The surface covered by this nanobody was a mostly helical face of an acyl carrier protein from Actinomadura, where oily side chains lie among acidic ones. All structures here were computed, and every reported effect rests on a prediction about the interface, with nothing measured.

The target sequence: MEVSETQVLQGIGEIVEDIIGVPADGLTLDTHLVDDRGLDSLAMVELGFALEDRFGVEIAEENIKDLVVVRDMVGYVLDRAARVAS

The starting nanobody, numbered sequentially along the chain: EVQLVESGGGLVQAGGSLRLSCAASGSYSFVGYSRWYRQAPGKQRELVASISRRGSTRYVDSVKGRFTISRDNAENTLYLQMNSLKPEDTAVYYCWDVDLGESFPKYWGQGTQVTVSS

Predicted complex (target, then binder):
Amino acid sequence: MEVSETQVLQGIGEIVEDIIGVPADGLTLDTHLVDDRGLDSLAMVELGFALEDRFGVEIAEENIKDLVVVRDMVGYVLDRAARVAS
Amino acid sequence: EVQLVESGGGLVQAGGSLRLSCAASGSYSFVGYSRWYRQAPGKQRELVASISRRGSTRYVDSVKGRFTISRDNAENTLYLQMNSLKPEDTAVYYCWDVDLGESFPKYWGQGTQVTVSS
Repeated sequence: MEVSETQVLQGIGEIVEDIIGVPADGLTLDTHLVDDRGLDSLAMVELGFALEDRFGVEIAEENIKDLVVVRDMVGYVLDRAARVAS
Repeated sequence: EVQLVESGGGLVQAGGSLRLSCAASGSYSFVGYSRWYRQAPGKQRELVASISRRGSTRYVDSVKGRFTISRDNAENTLYLQMNSLKPEDTAVYYCWDVDLGESFPKYWGQGTQVTVSS
């Protein structure tokens, strides 16, 4: 299945909402997951596992904790999805 | 040594129900991110359901509305309630858990066979 930037952005927003327990409306590519949305390091790793489940990709936990800006996380997921497709 | 052990599998007719359980040995606690996987003969292992640290659940589309993942912190046990079973649900079912501590070790169960006859 081809994975788009829009799908990943929407998926991150939905997963973040589930993790923090409050609405995550208005999430953009420039949103800072830690500073703007309050995710701690464990929540960032949990986001990674949930993204694996949602998009069928393999994610390295050690890389996820540092991808705190949504644009960077989207790029990472798209890169991993492209590797699965090839 | 942490070992996860599944139970509750078996042979059931289509339309029936089974409840799978997953227990951990020793002092390990199901407090992180948990999954059930399944593997049908000749196929790759696939995600069935997951449950987050806060208890939020996710399901693959083919089981949504029929399967329920849950975790009982008092009993330290992960469950998968499987209702309205279909022959295509036939597989070995595995529990999986990750310790959200320092190094994120991942643990797999040995598997329990579920066979759904038509």

In the starting model, the binder's CDR3 gathered around the target's Phe49, CDR1 reached the acidic Glu52 and Asp53, and CDR2 extended to Asp18 and Ile19. Each design added one or two swaps to the best binder so far, called the parent sequence, and was compared with it.

The first design was Y33V, in CDR1. The binder's Tyr33 lay against the target's Glu46, Phe49 and Ala50 and hydrogen-bonded to Asp53. The change sharply decreased predicted affinity, and no reliable pose emerged. Valine is short and has no polar group, so it probably could neither span this surface nor reach the aspartate. The swap was dropped.

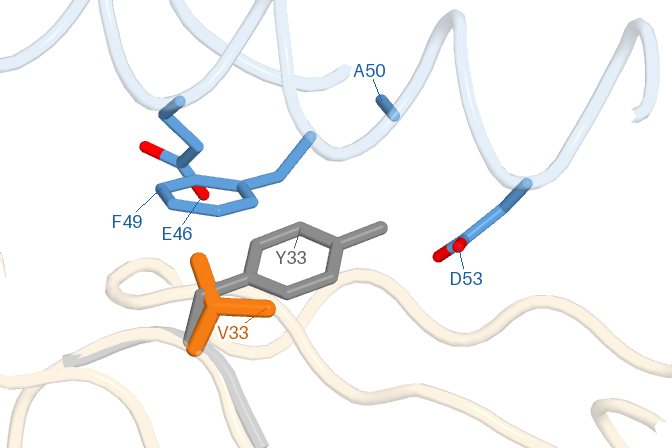
Y33V laid onto the parent's pose near target Glu46, Phe49, Ala50 and Asp53, with the old side chain gray, the new one orange and the target's residues blue. The close-ups each come from a single predicted structure, whose polar contacts are dashed; the text follows the consensus of the predictions, so the two can differ.

Next came V31S/F104Y. The binder's Val31, in CDR1, had no consistent contact, while Phe104, in CDR3, rested on the target's Val45, Glu61 and Lys65. The computed verdict was improved binding, and this became the parent sequence. Ser31 also stayed clear of the target, Tyr104 kept only Val45, and the binder's Leu100 picked up target Glu46. Both swaps add a hydroxyl, which may suit partly exposed positions, but the contacts neither explain the gain nor assign it to one swap.

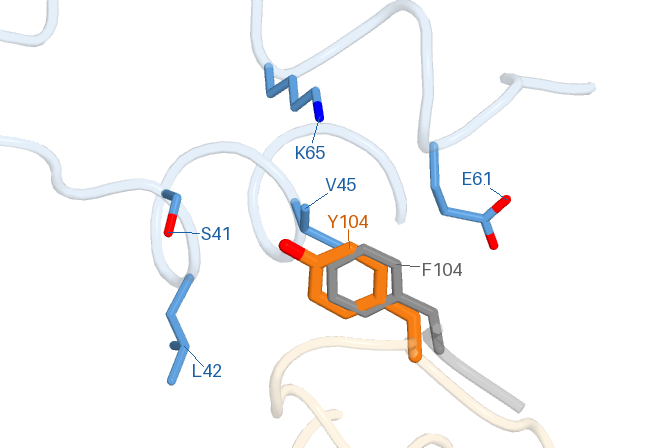
F104Y beside target Leu42, Val45, Glu61 and Lys65.

S56R replaced a CDR2 serine that sat against the target's Asp18. Binding was expected to fall far below that of the parent sequence, which was retained. Arg56 did form a salt bridge with Asp18, while the binder's Arg58 lost its contact with target Asp53. Perhaps another long, positive side chain disturbed an arginine-rich loop. Pairing opposite charges was evidently not enough.

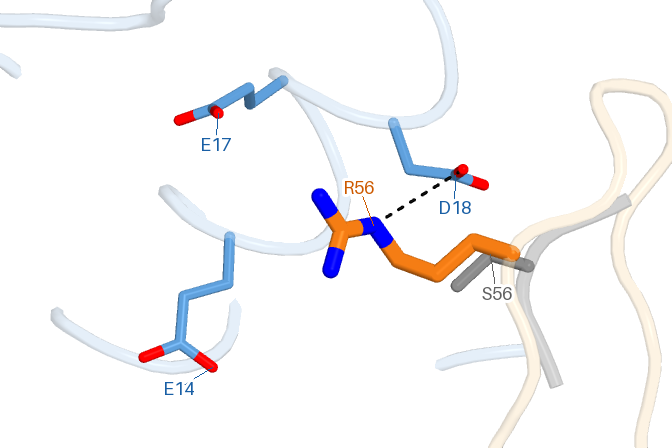
S56R near target Glu14, Glu17 and Asp18.

R35K altered a CDR1 arginine that formed salt bridges with the target's Glu52 and Asp53 and hydrogen-bonded to the backbone of Phe49. With this swap, binding was likely to be much poorer, so the arginine stayed. Lysine preserved the salt bridges but missed the backbone bond, and the binder's Leu100 came away from target Glu46 and Phe49. Arginine's broad guanidinium group can donate hydrogen bonds in several directions, which probably mattered beyond its charge.

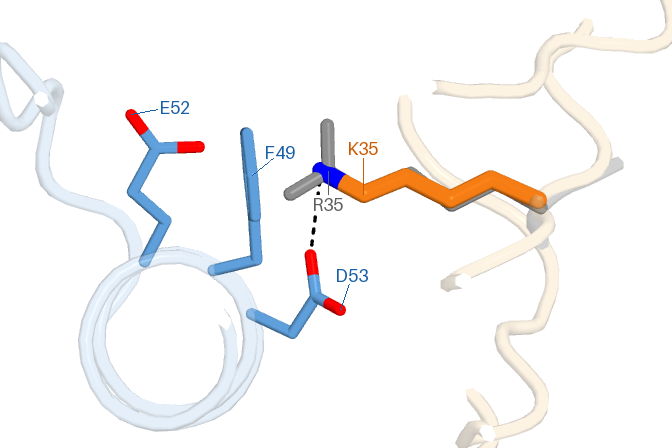
R35K with target Phe49, Glu52 and Asp53.

Y33F removed only the hydroxyl from the binder's Tyr33, which touched the target's Glu46, Phe49, Ala50 and Asp53 and hydrogen-bonded to the last. Modelled binding was weaker than for the parent sequence, and the swap was set aside. The ring still met Phe49, Ala50 and Asp53, but the hydrogen bond and the Glu46 contact were gone. Since this cost less than valine had, both the ring and its polar tip seemed to contribute.

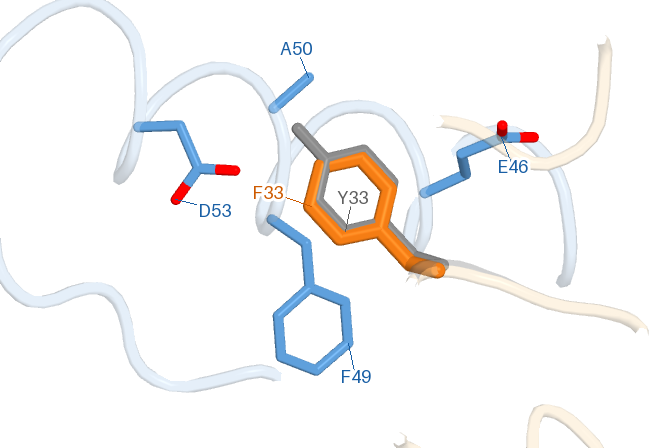
Y33F among target Glu46, Phe49, Ala50 and Asp53.

Y33D/Y104F put an acid in place of that same binder tyrosine, the partner of target Asp53, and reversed the earlier swap at Tyr104, which lay on target Val45. The result was predicted to be a far looser binder, with no dependable pose, and was discarded. An aspartate between the target's Glu46 and Asp53 would probably be repelled, though the two swaps were not separated.

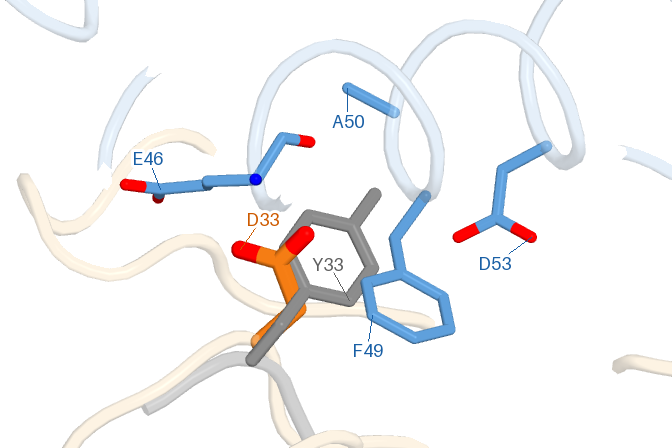
Y33D overlaid on the parent's pose, with target Glu46, Phe49, Ala50 and Asp53.

Y33R placed a positive charge at the site, again giving up the ring that lay across the target's Phe49 and Ala50. It decreased predicted affinity, so the tyrosine remained. Arg33 kept those contacts and formed salt bridges with target Glu46 and Asp53, but the binder's Arg53 lost its own salt bridge and backbone hydrogen bond to Glu46. The newcomer may have competed with its neighbor while covering the surface less well than a ring.

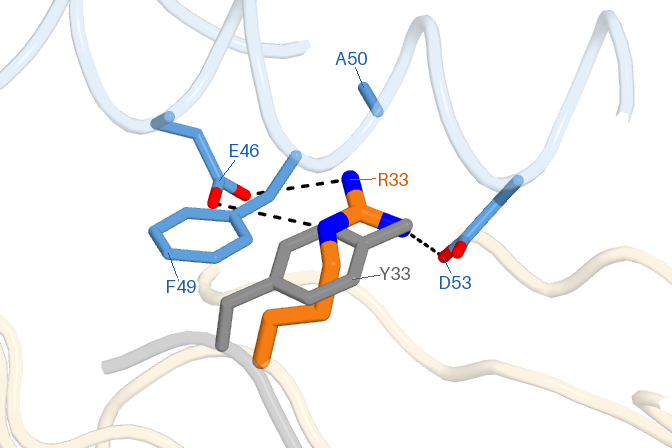
Y33R with target Glu46, Phe49, Ala50 and Asp53.

R53H/R54Q changed adjacent CDR2 arginines. The binder's Arg53 touched target Leu42 and held Glu46 through a salt bridge and a backbone hydrogen bond, while its Arg54 lay on target Ile19 and Gly21. The predicted verdict was worsened binding, and both arginines were kept. His53 merely rested against Glu46, and Gln54 only grazed the target. New bonds from the binder's Ser56 and Arg58 to target Asp18 apparently could not make up for the lost reach and charge.

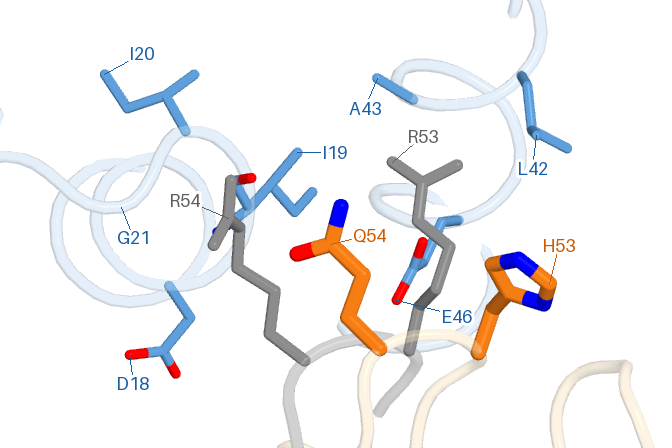
R53H/R54Q near target Asp18, Ile19, Gly21, Leu42 and Glu46.

Y33Q/W96D replaced the binder's Tyr33 and, in CDR3, Trp96, both of which leaned on the target's Phe49. Binding was expected to drop steeply, and the pair was abandoned. The model found no convincing placement. Together the swaps stripped aromatic cover from Phe49 and brought an acid toward an acidic face, and either could have done the damage.

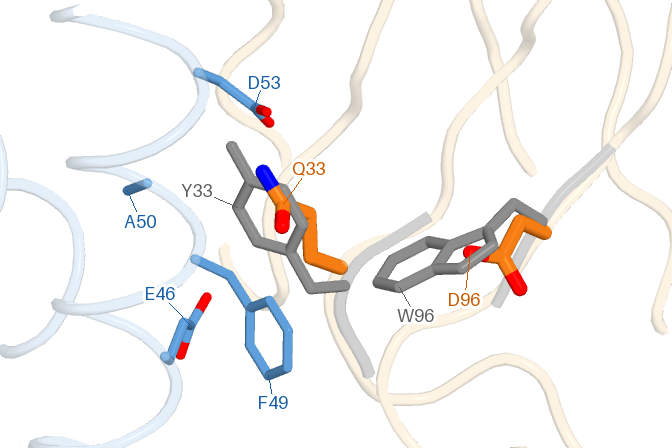
Y33Q/W96D laid onto the parent's pose, with target Glu46, Phe49, Ala50 and Asp53.

R58Y concerned a CDR2 arginine that touched the target's Asp53 and Arg54, bringing it close to a like charge on the latter. Binding was likely to be better, and this design became the parent sequence. Tyr58 lay against the same target residues without the positive charge. Relief of that repulsion plausibly outweighed a few losses elsewhere, including a hydrogen bond from the binder's Ser52 to target Asp18.

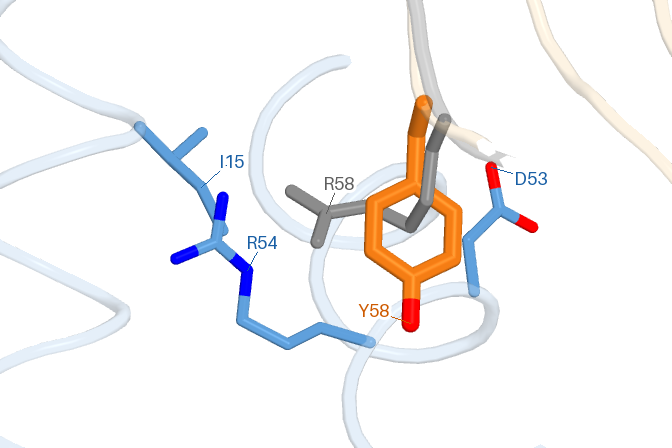
R58Y beside target Ile15, Asp53 and Arg54.

S103G trimmed a CDR3 serine that had no lasting contact with the target. Computed binding was about the same as for the parent sequence, which stayed in place. Glycine made no steady contact either, so this side chain seemed to matter little.

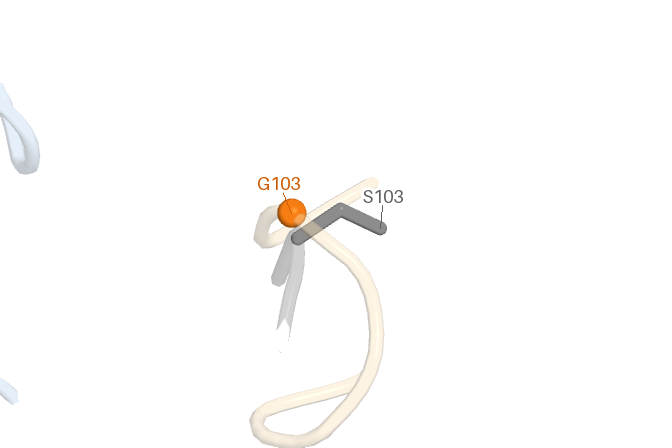
S103G, with no target residue close enough to be drawn.

Y33W/R35Y changed both of the binder's CDR1 links to target Asp53: the tyrosine lying over Phe49 and Ala50, and the arginine that also held Glu52 and the Phe49 backbone. This was modelled as a much looser binder, lacking a trustworthy pose, and was not kept. Losing the salt bridges or crowding large rings together could explain it, but this design alone could not say which swap was responsible.

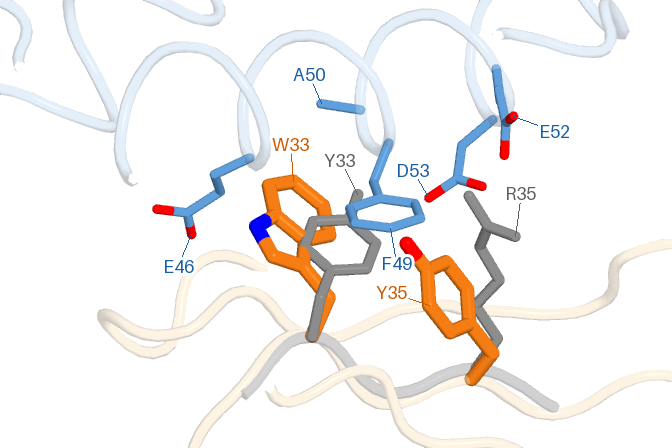
Y33W/R35Y superimposed on the parent's pose, with target Glu46, Phe49, Ala50, Glu52 and Asp53.

S50D/L100P replaced the binder's Ser50, a CDR2 hydrogen-bond partner of target Asp53, and Leu100, which lay on target Leu42 and Phe49. The pair greatly decreased predicted affinity, left the pose unresolved and was dropped. Asp50 would face another acid, and proline would give up leucine's reach while constraining CDR3. Either might be enough.

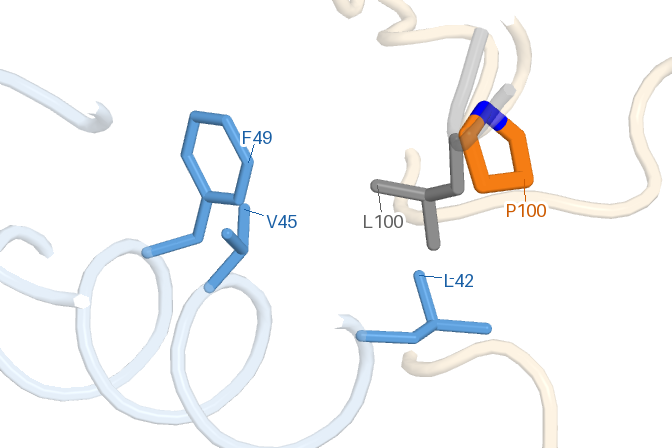
L100P laid onto the parent's pose near target Leu42, Val45 and Phe49.

S56T/V98L enlarged two binder residues. Ser56 was now hydrogen-bonded to the target's Asp18, and Val98, in CDR3, touched Phe49. The computed verdict was greatly worsened binding, so the parent sequence stood. With no reliable pose, the cause was unclear, although even a little extra bulk can upset a snug fit.

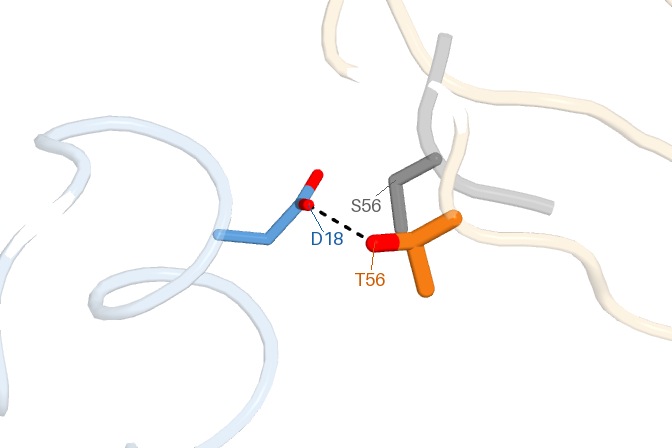
S56T next to target Asp18.

R35S/Y104M removed the binder's arginine at target Glu52 and Asp53, along with the tyrosine resting on target Val45 and Glu61. Binding was expected to decrease drastically, and neither swap was carried forward. No credible pose was found. Serine lacks the length and charge to replace the arginine, a likely cause given the lysine result, though methionine may have contributed.

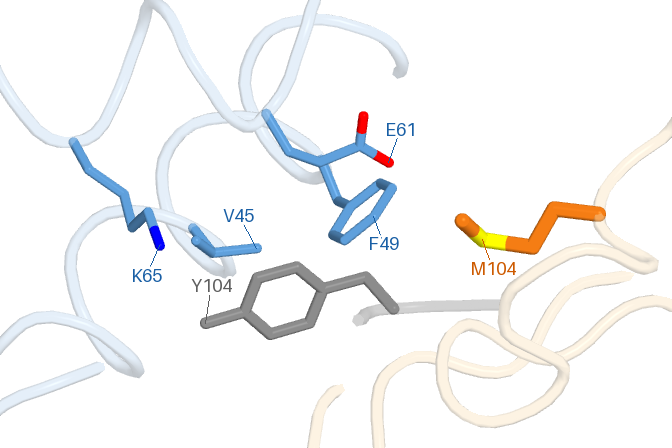
Y104M overlaid on the parent's pose, with target Val45, Phe49, Glu61 and Lys65.

Y33S/S56G shrank the binder's Tyr33, over the target's Phe49 and Ala50, and Ser56, bonded to target Asp18. Binding was likely to be far poorer, and the design, which had no settled pose, was discarded. Serine keeps a hydroxyl but loses the ring that held it out toward target Asp53, and glycine may also have loosened CDR2.

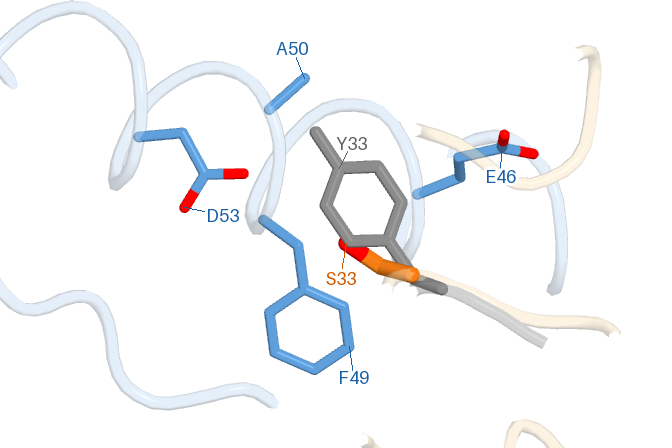
Y33S with target Glu46, Phe49, Ala50 and Asp53.

Y33W/S56P changed the same binder positions, the tyrosine bonded to target Asp53 and the serine bonded to target Asp18. Predicted binding was stronger, making this the parent sequence. Trp33 kept the Asp53 hydrogen bond and the contacts with Glu46, Phe49 and Ala50, and also reached target Ile19. Pro56 left Asp18 for Ile19, while the binder's Arg54 shifted onto target Ile20 and bonded to its backbone. Tryptophan offers a broader ring that still donates a hydrogen bond, and proline may have steadied the loop, but the credit belongs to the pair.

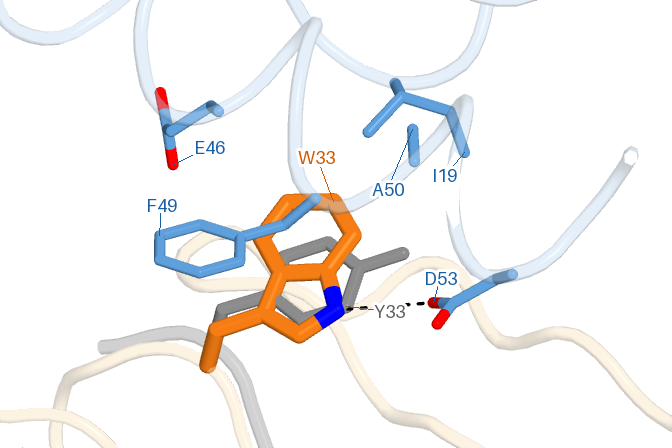
Y33W with target Ile19, Glu46, Phe49, Ala50 and Asp53.

R35Y was then made alone, replacing the binder's arginine that held target Glu52, Asp53 and the Phe49 backbone. It gave a much looser predicted binder with no reliable pose, and was rejected. Tyrosine cannot supply those salt bridges. Because the parent sequence already carried Trp33, this also pointed to the arginine's loss as the trouble in Y33W/R35Y.

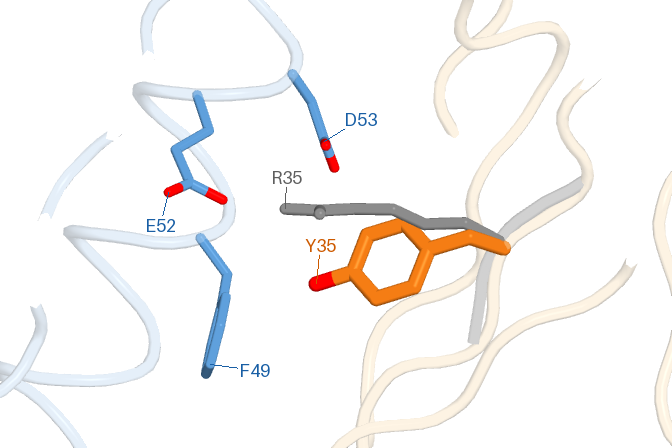
R35Y laid onto the parent's pose, with target Phe49, Glu52 and Asp53.

The best design overall carried V31S/Y33W/S56P/R58Y/F104Y. Its predicted binding was far better than that of the starting nanobody, though confidence in the modelled interface was only moderate.

Its sequence: EVQLVESGGGLVQAGGSLRLSCAASGSYSFSGWSRWYRQAPGKQRELVASISRRGPTYYVDSVKGRFTISRDNAENTLYLQMNSLKPEDTAVYYCWDVDLGESYPKYWGQGTQVTVSS

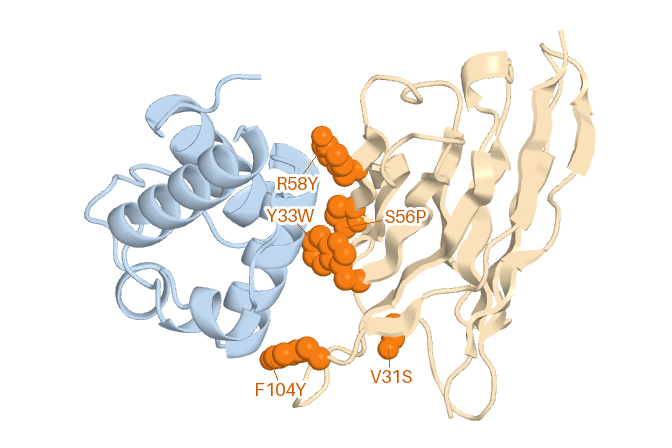
The final complex, with the target pale blue, the binder pale orange and the side chains that differ from the start shown as orange spheres.

The predictions favored a binder that surrounds the target's Phe49 with nonpolar surface and gives the neighboring acids well-placed partners. Binder position 33 did best with a large aromatic able to donate a hydrogen bond to target Asp53, meaning tyrosine or, alongside Pro56, tryptophan. Position 35 called for arginine, which reached target Glu52, Asp53 and the Phe49 backbone at once, and even lysine fell far short. The binder's Trp96, Val98 and Leu100 completed the cover over Phe49, and Ser50 bonded to Asp53, although these were only ever changed in pairs with other swaps.

Toward the edges, the models favored keeping the binder's Arg53 and Arg54 near target Glu46 and Ile20, an uncharged ring at binder position 58 opposite the target's Arg54, and an aromatic at 104 over target Val45. They argued against small side chains at 33, new acids facing the acidic patch, and arginines added simply because the target is negative: at both 33 and 56, arginine gained salt bridges and still lowered predicted binding.